Researcher: The target is a DUF4158 domain-containing protein from an unclassified Streptomyces.

Target sequence: MARTPLDELVEHWTLLKDEQALVSGKRGVTRLGFAVLLKFYTQYGRFPRNRAQLPGEAVEFVARQVQVPASELESYDWTGRTAEALVQRAMRSRPRKVRTRKGGPVPPPTRCR

Starting minibinder: MSAEEMIEELYDMADEVAANLGKDDKLFEEFKKKLEEVKKNFPDKSDSPLDLILEVIEFLRRRA

Modeller: Every structure and binding outcome here comes from computation, not measurement.

Researcher: In the first trial, does alanine in place of the binder's Ser48, which grazes target Asp77, impair binding?

Modeller: No, predicted binding is left intact. Alanine only brushes target Asp77 and Trp78, so the hydroxyl seems dispensable. The starting design remains the reference.

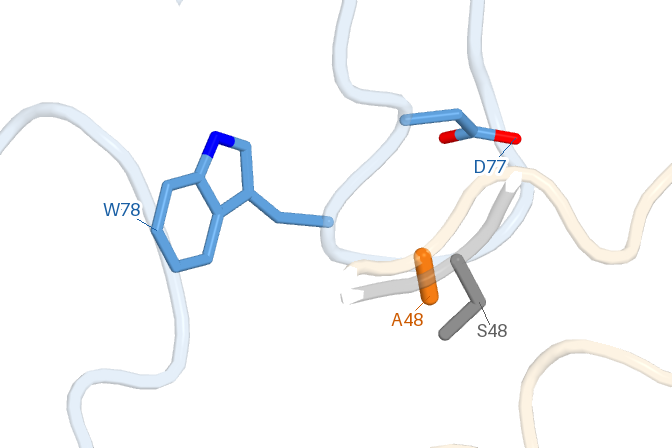
Alanine in place of Ser48 near target Asp77 and Trp78, with the old side chain gray, the new one orange and target residues blue. Only one of the repeated predictions is pictured each time, with dashes for its possible hydrogen bonds; some don't hold up in repeat predictions, and the text doesn't count them.

Researcher: What happens with tyrosine in place of Ala18, glutamine for Asp44, serine for Lys45 and isoleucine for Leu52? These positions touch target Tyr41, Arg81, Gly80 and the Leu37 patch, respectively.

Modeller: Binding probably stays level, so the reference stands. The pose shifts, Tyr18 hydrogen-bonds to target Thr42's backbone and Ile52 keeps hydrophobic contact, while both loop residues disengage. Gains and losses may cancel.

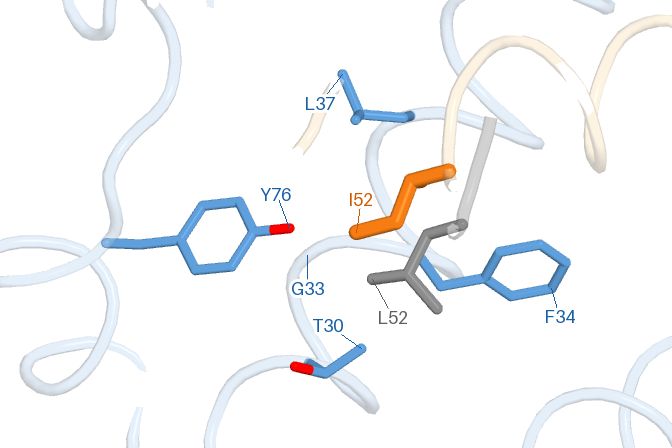
Isoleucine in place of Leu52, with target Thr30, Gly33, Phe34, Leu37 and Tyr76.

Researcher: Is alanine in place of Tyr11, with serine for Ala18, a gain or a loss? Tyr11 lies against target Arg49 and hydrogen-bonds to target Trp78's backbone; Ala18 meets target Tyr41.

Modeller: A predicted loss. The binder shifts, and Ser18 adds a backbone hydrogen bond to target Tyr41. Ala11 cannot supply tyrosine's bond, a plausible but unisolated cause.

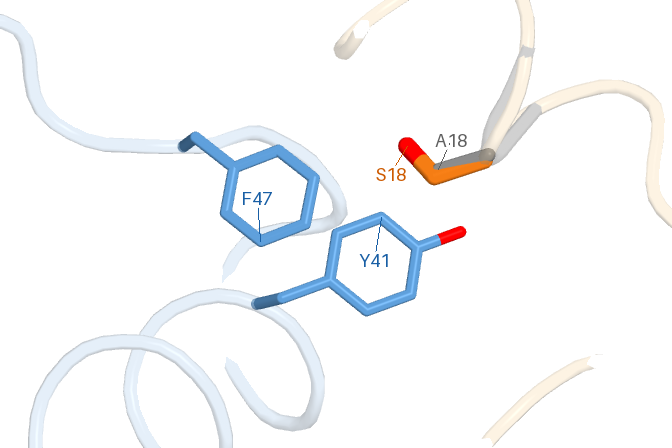
Serine in place of Ala18 near target Tyr41 and Phe47, with the old binder laid onto the new pose.

Researcher: Would serine in place of Glu55 and histidine for Arg63 hurt? The first forms a salt bridge with target Lys26, the second with target Asp18 and Glu19.

Modeller: No real effect is expected, and the reference stays. Those bridges vanish, while binder Glu4 gains one with target Arg81. They may be worth little, as is common where water competes.

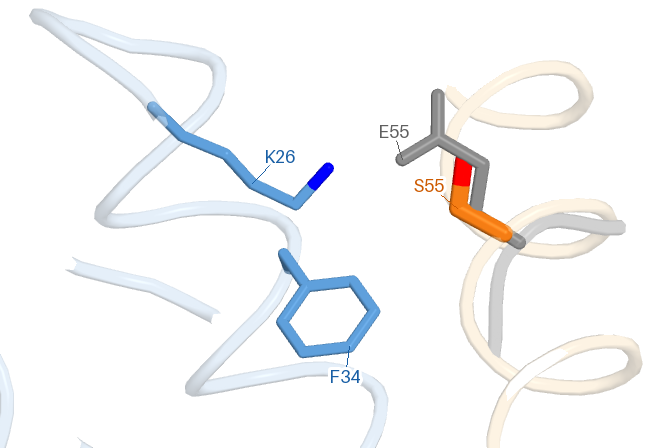
Serine in place of Glu55, with target Lys26 and Phe34.

Researcher: With phenylalanine in place of Asp47, a loop residue skimming target Tyr76, Asp77 and Arg81, does the binder hold on differently?

Modeller: Yes, it is predicted to hold better, and this becomes the reference. The ring rests against target Tyr76 and Asp77, and a backbone hydrogen bond forms with the latter. Adding nonpolar surface while removing a negative charge near that aspartate probably helps.

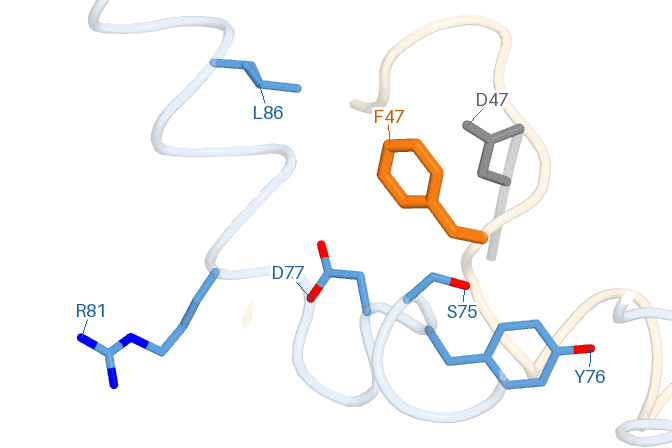
Phenylalanine in place of Asp47, with target Tyr76, Asp77 and Arg81.

Researcher: Do isoleucine in place of Val56 and threonine for Leu60 impair binding? Val56 sits among target Phe34, Leu37, Leu38 and Phe47; Leu60 touches target Leu38 and Tyr41.

Modeller: Yes, modelled binding is impaired. Ile56 keeps its neighbours and reaches target Tyr41, but Thr60 loses target Leu38. A smaller, polar residue may cover this greasy surface poorly, though the replacements aren't separated.

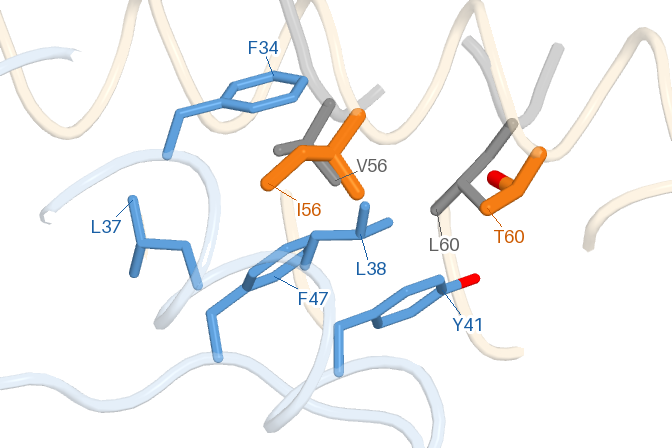
Isoleucine in place of Val56 and threonine in place of Leu60, with target Phe34, Leu37, Leu38, Tyr41 and Phe47.

Researcher: What happens with alanine in place of Ser48, beside target Asp77, plus asparagine for Leu52, which contacts target Thr30, Gly33, Phe34, Leu37 and Tyr76?

Modeller: Binding probably stays level, so neither is kept. Ala48 meets target Tyr76, and Asn52 hydrogen-bonds to that tyrosine and to target Thr30's backbone. Finding partners presumably offsets the cost of burying an amide.

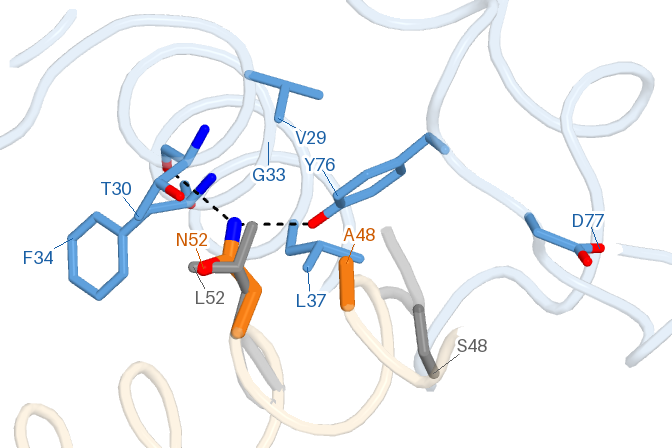
Asparagine in place of Leu52 and alanine in place of Ser48, with target Thr30, Phe34, Tyr76 and Asp77.

Researcher: Gain or loss for lysine in place of Tyr11, phenylalanine for Asp12, tryptophan for Phe42 and glutamate for Ile57? Tyr11 and Asp12 engage target Arg49, Phe42 touches target Ala83, and Ile57 meets target Phe47.

Modeller: Seemingly a large loss, with no reliable placement of the binder. That leaves only chemistry to suggest reasons: lysine would approach a positive arginine, Asp12's salt bridge would go, and glutamate would face a hydrophobic ring.

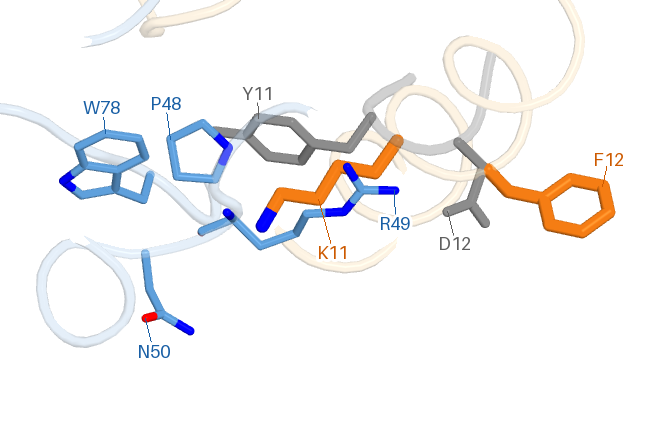
Lysine in place of Tyr11 and phenylalanine in place of Asp12 near target Arg49 and Trp78, with the variant laid onto the earlier pose.

Researcher: Would isoleucine in place of Tyr11, tryptophan for Ala14, arginine for Ile53 and tyrosine for Phe59 hurt? Tyr11 holds target Arg49 and Trp78, Ala14 and Ile53 flank target Phe47, and Phe59 covers target Leu22, Phe34 and Leu38.

Modeller: Yes, they're predicted to hurt badly. The pose moves, Ile11 disengages, Arg53 loses target Leu37 and Tyr59 loses target Phe34. Bulk and charge around target Phe47 may contribute, but blame can't be assigned.

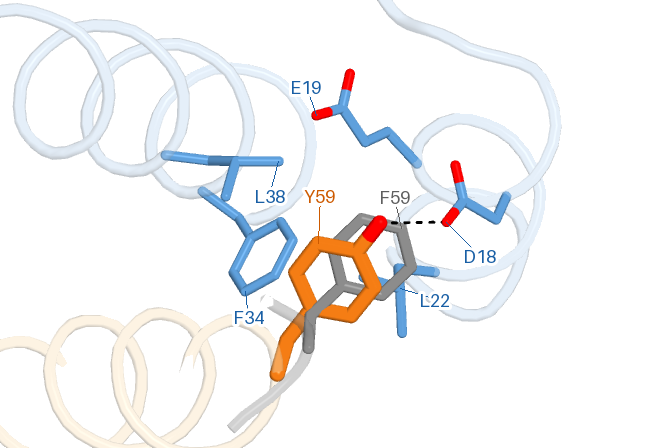
Tyrosine in place of Phe59, with target Glu19, Leu22, Phe34 and Leu38.

Researcher: Does the hold change with arginine in place of Ala3, tryptophan for Tyr11, glycine for Ala14 and leucine for Glu55? Their partners include target Glu84, Trp78, Phe47 and Lys26, respectively.

Modeller: Yes, the modelled hold weakens sharply. Arg3 pairs with target Asp77 and Trp11 spreads widely, but its hydrogen bond moves to target Thr79. Leu55 loses the salt bridge, and Gly14 hardly reaches target Phe47. Glycine may also destabilise the helix.

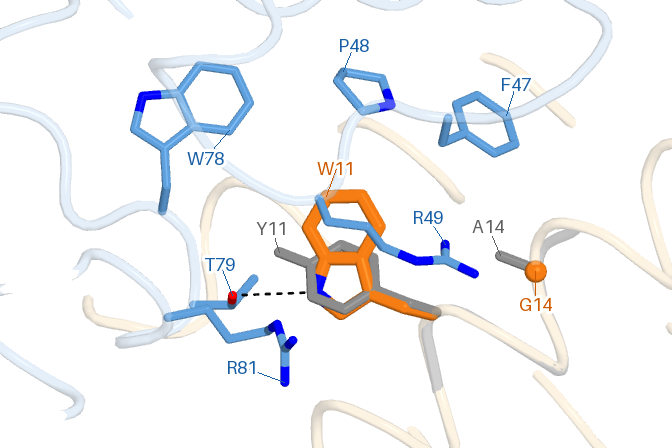
Tryptophan in place of Tyr11 and glycine in place of Ala14 near target Phe47, Arg49, Trp78 and Thr79, with the old binder laid onto the new pose.

Researcher: Is binding impaired by combining alanine in place of Ser48, asparagine for Leu52, isoleucine for Val56 and tyrosine for Phe59? Ser48 grazes target Asp77; the others line the surface around target Phe34.

Modeller: No, predicted binding improves, and all four enter the reference. In a shifted pose, Asn52 bonds to target Thr30 and Tyr76, Ile56 keeps the hydrophobic cluster, and Tyr59 retains only target Leu22. The first two replacements were neutral as a pair, so perhaps isoleucine fills the cluster better, but no trial isolates it.

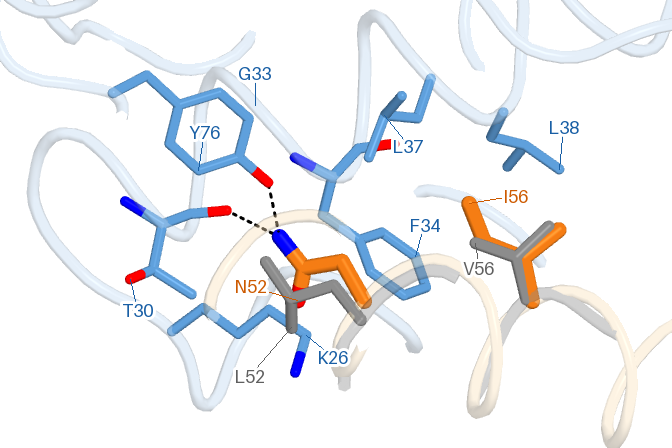
Asparagine in place of Leu52 and isoleucine in place of Val56 near target Thr30, Phe34, Leu37, Leu38 and Tyr76, with the old binder laid onto the new pose.

Researcher: What happens with aspartate in place of Ala18, tyrosine for Asp44, serine for Pro49 and phenylalanine for Leu60? Ala18 and Leu60 touch target Tyr41, Asp44 is near target Glu84, and Pro49 rests on target Tyr76 through Trp78.

Modeller: Binding probably deteriorates. Asp18 and Ser49 make hydrogen bonds and Phe60 reaches further, while Tyr44 finds no lasting partner. Binder Asn52 loses its bond to target Thr30, and Ile53 leaves target Leu37, which might outweigh the additions.

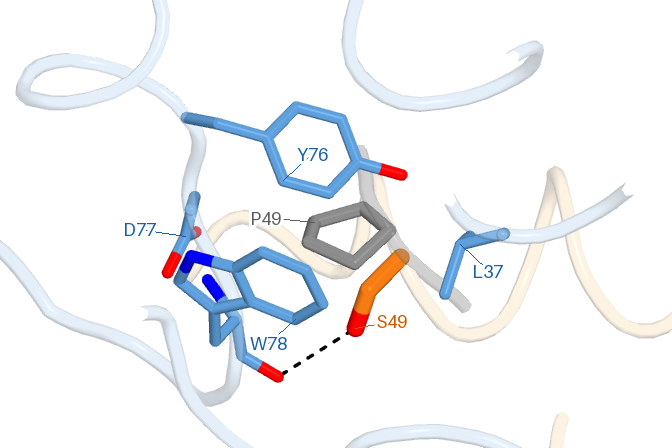
Serine in place of Pro49, with target Leu37, Tyr76, Asp77 and Trp78.

Researcher: Gain or loss for serine in place of Lys34, glycine for Asp44, histidine for Lys45 and lysine for Arg63? Lys34 has no stable partner, Asp44 neighbours target Glu84, Lys45 bonds to target Gly80's backbone, and Arg63 grazes target Asp18.

Modeller: Seemingly a wash, leaving the reference unchanged. His45 touches target Gly80 without the bond, Lys63 pairs with target Asp18, and the other two stay unengaged. These small changes may balance.

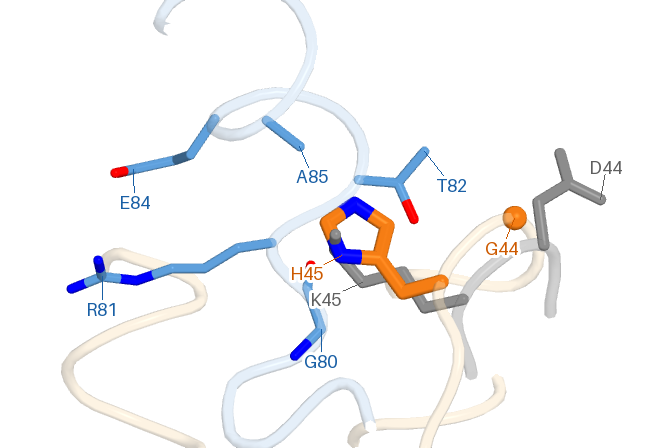
Histidine in place of Lys45 and glycine in place of Asp44, with target Gly80, Arg81, Thr82 and Glu84.

Researcher: Would valine in place of Ile7, with histidine for Lys45, hurt? Ile7 skims target Trp78 through Gly80, and Lys45 bonds to that glycine.

Modeller: No, they should help, actually, and both join the reference. Val7 settles against target Thr79, while His45 keeps the bond and also contacts target Arg81 and Thr82. The ring may suit this loop, but it brought no gain in the previous combination, so credit stays with the pair.

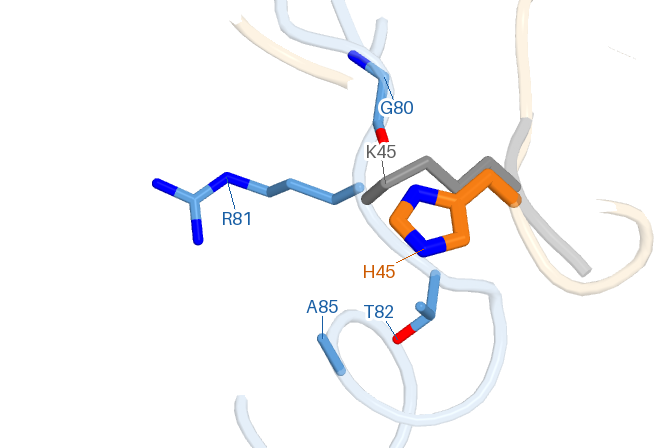
Histidine in place of Lys45, with target Gly80, Arg81 and Thr82.

Researcher: Does the hold change with arginine in place of Glu4, lysine for Ala14, proline for Ala18 and lysine for His45? These currently touch target Thr79, Phe47, Tyr41 and the Gly80 loop, respectively.

Modeller: Yes, it is predicted to lose much of its hold. The binder shifts, its Glu8 and Tyr11 leave target Arg49, and Lys45 merely brushes target Leu86. Proline could distort the first helix, and Lys14 may fit alanine's space poorly.

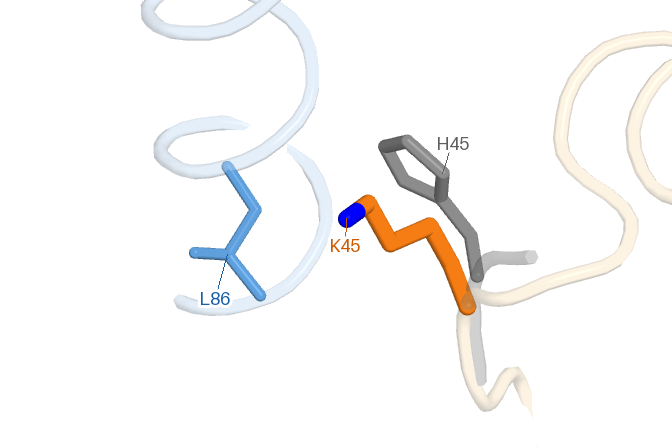
Lysine in place of His45 near target Leu86, with the old binder laid onto the new pose.

Researcher: Do tyrosine in place of Glu4, which grazes target Thr79, and tryptophan for Tyr11, which bonds to target Trp78's backbone, impair binding?

Modeller: Yes, severely, in the prediction. Both rings find contacts, Tyr4 with target Thr79 and Arg81, and Trp11 around target Arg49. But tyrosine's bond is gone, as is binder His45's bond to target Gly80. Extra surface apparently doesn't compensate.

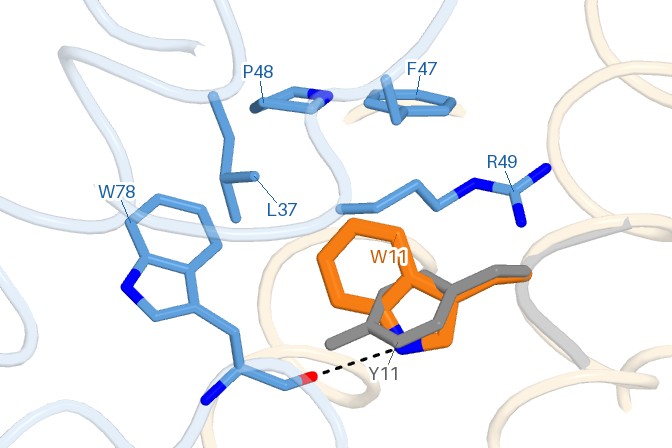
Tryptophan in place of Tyr11 near target Pro48, Arg49 and Trp78, with the old binder laid onto the new pose.

Researcher: What happens with only tyrosine in place of Pro49, which nestles against target Tyr76, Asp77 and Trp78?

Modeller: Binding probably deteriorates greatly. Tyrosine reaches target Leu37 and bonds to target Pro48's backbone, but binder Ile53 loses that leucine and His45 loses its bond. The ring may crowd a spot suited to compact proline, which can also stabilise the start of a helix.

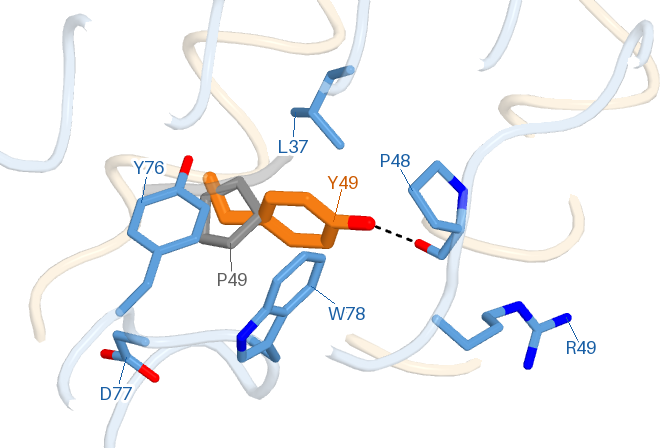
Tyrosine in place of Pro49, with target Leu37, Pro48, Tyr76, Asp77 and Trp78.

Researcher: Gain or loss for valine in place of Tyr59, which now hydrogen-bonds to target Asp18 and touches target Leu22?

Modeller: Seemingly neither, so tyrosine stays. Valine keeps the leucine contact, suggesting the ring and its bond add little.

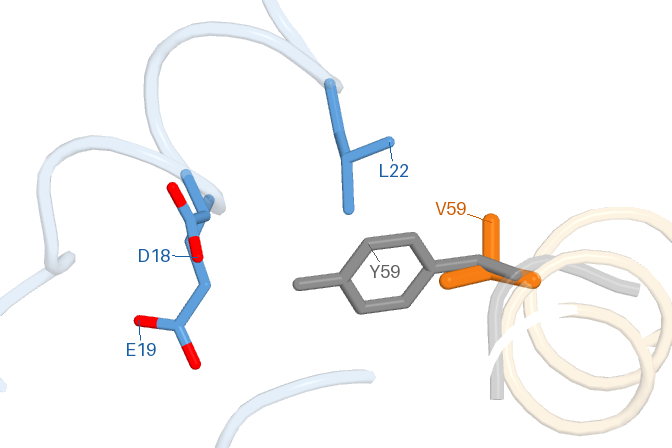
Valine in place of Tyr59, with target Asp18, Glu19 and Leu22.

Researcher: Would glutamine in place of His45 and methionine for Asn52 hurt? His45 holds target Gly80 through Thr82, and Asn52 bonds to target Thr30 and Tyr76.

Modeller: Yes, they're predicted to hurt greatly. Gln45 retains only target Thr82, and Met52 trades hydrogen bonds for leucine-like contacts. Earlier designs tolerated serine at 45 and hydrophobic residues at 52, so these bonds may matter particularly in the present pose.

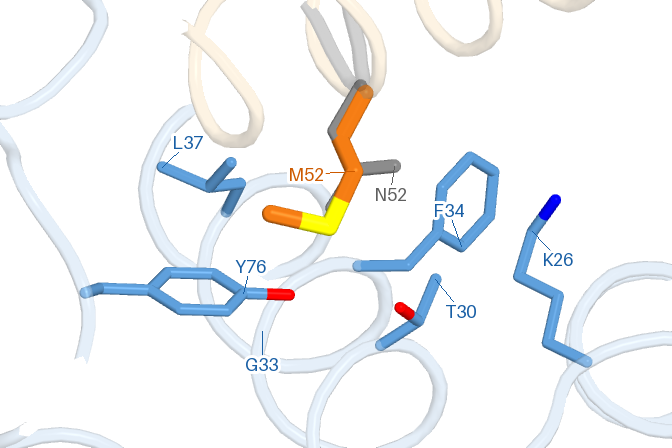
Methionine in place of Asn52, with target Thr30, Gly33, Phe34, Leu37 and Tyr76.

Researcher: Which design is best overall?

Modeller: The reference carrying Val7, His45, Phe47, Ala48, Asn52, Ile56 and Tyr59. Its interface is confidently modelled, and its predicted binding is far better than the start's.

Final sequence: MSAEEMVEELYDMADEVAANLGKDDKLFEEFKKKLEEVKKNFPDHSFAPLDNILEIIEYLRRRA

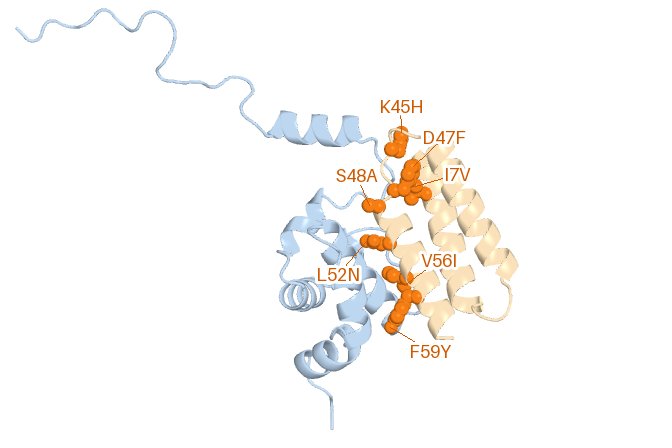
The final complex, with the target pale blue, the binder pale orange and side chains that differ from the start as orange spheres.

Researcher: What does this target want from a binder?

Modeller: The predictions favor hydrophobic residues at binder positions 53, 56, 57 and 60, covering target Phe34, Leu37, Leu38, Tyr41 and Phe47, with Asn52 hydrogen-bonding alongside. On the first helix, they favor acids at 8, 12 and 15 around target Arg49, alanine at 14, and tyrosine at 11 bonding to target Trp78's backbone. Every variant lacking that tyrosine fares worse, though each carries other replacements too.

Along the target loop from Tyr76 to Thr82, they favor Val7 together with His45, phenylalanine at 47 and compact proline at 49. Positions 48, 55, 59 and 63 look more forgiving. They disfavor a large ring at 49 and, less certainly, charges in the hydrophobic patch or glycine and proline within the first helix. New contacts seem a poor bargain when they displace established ones.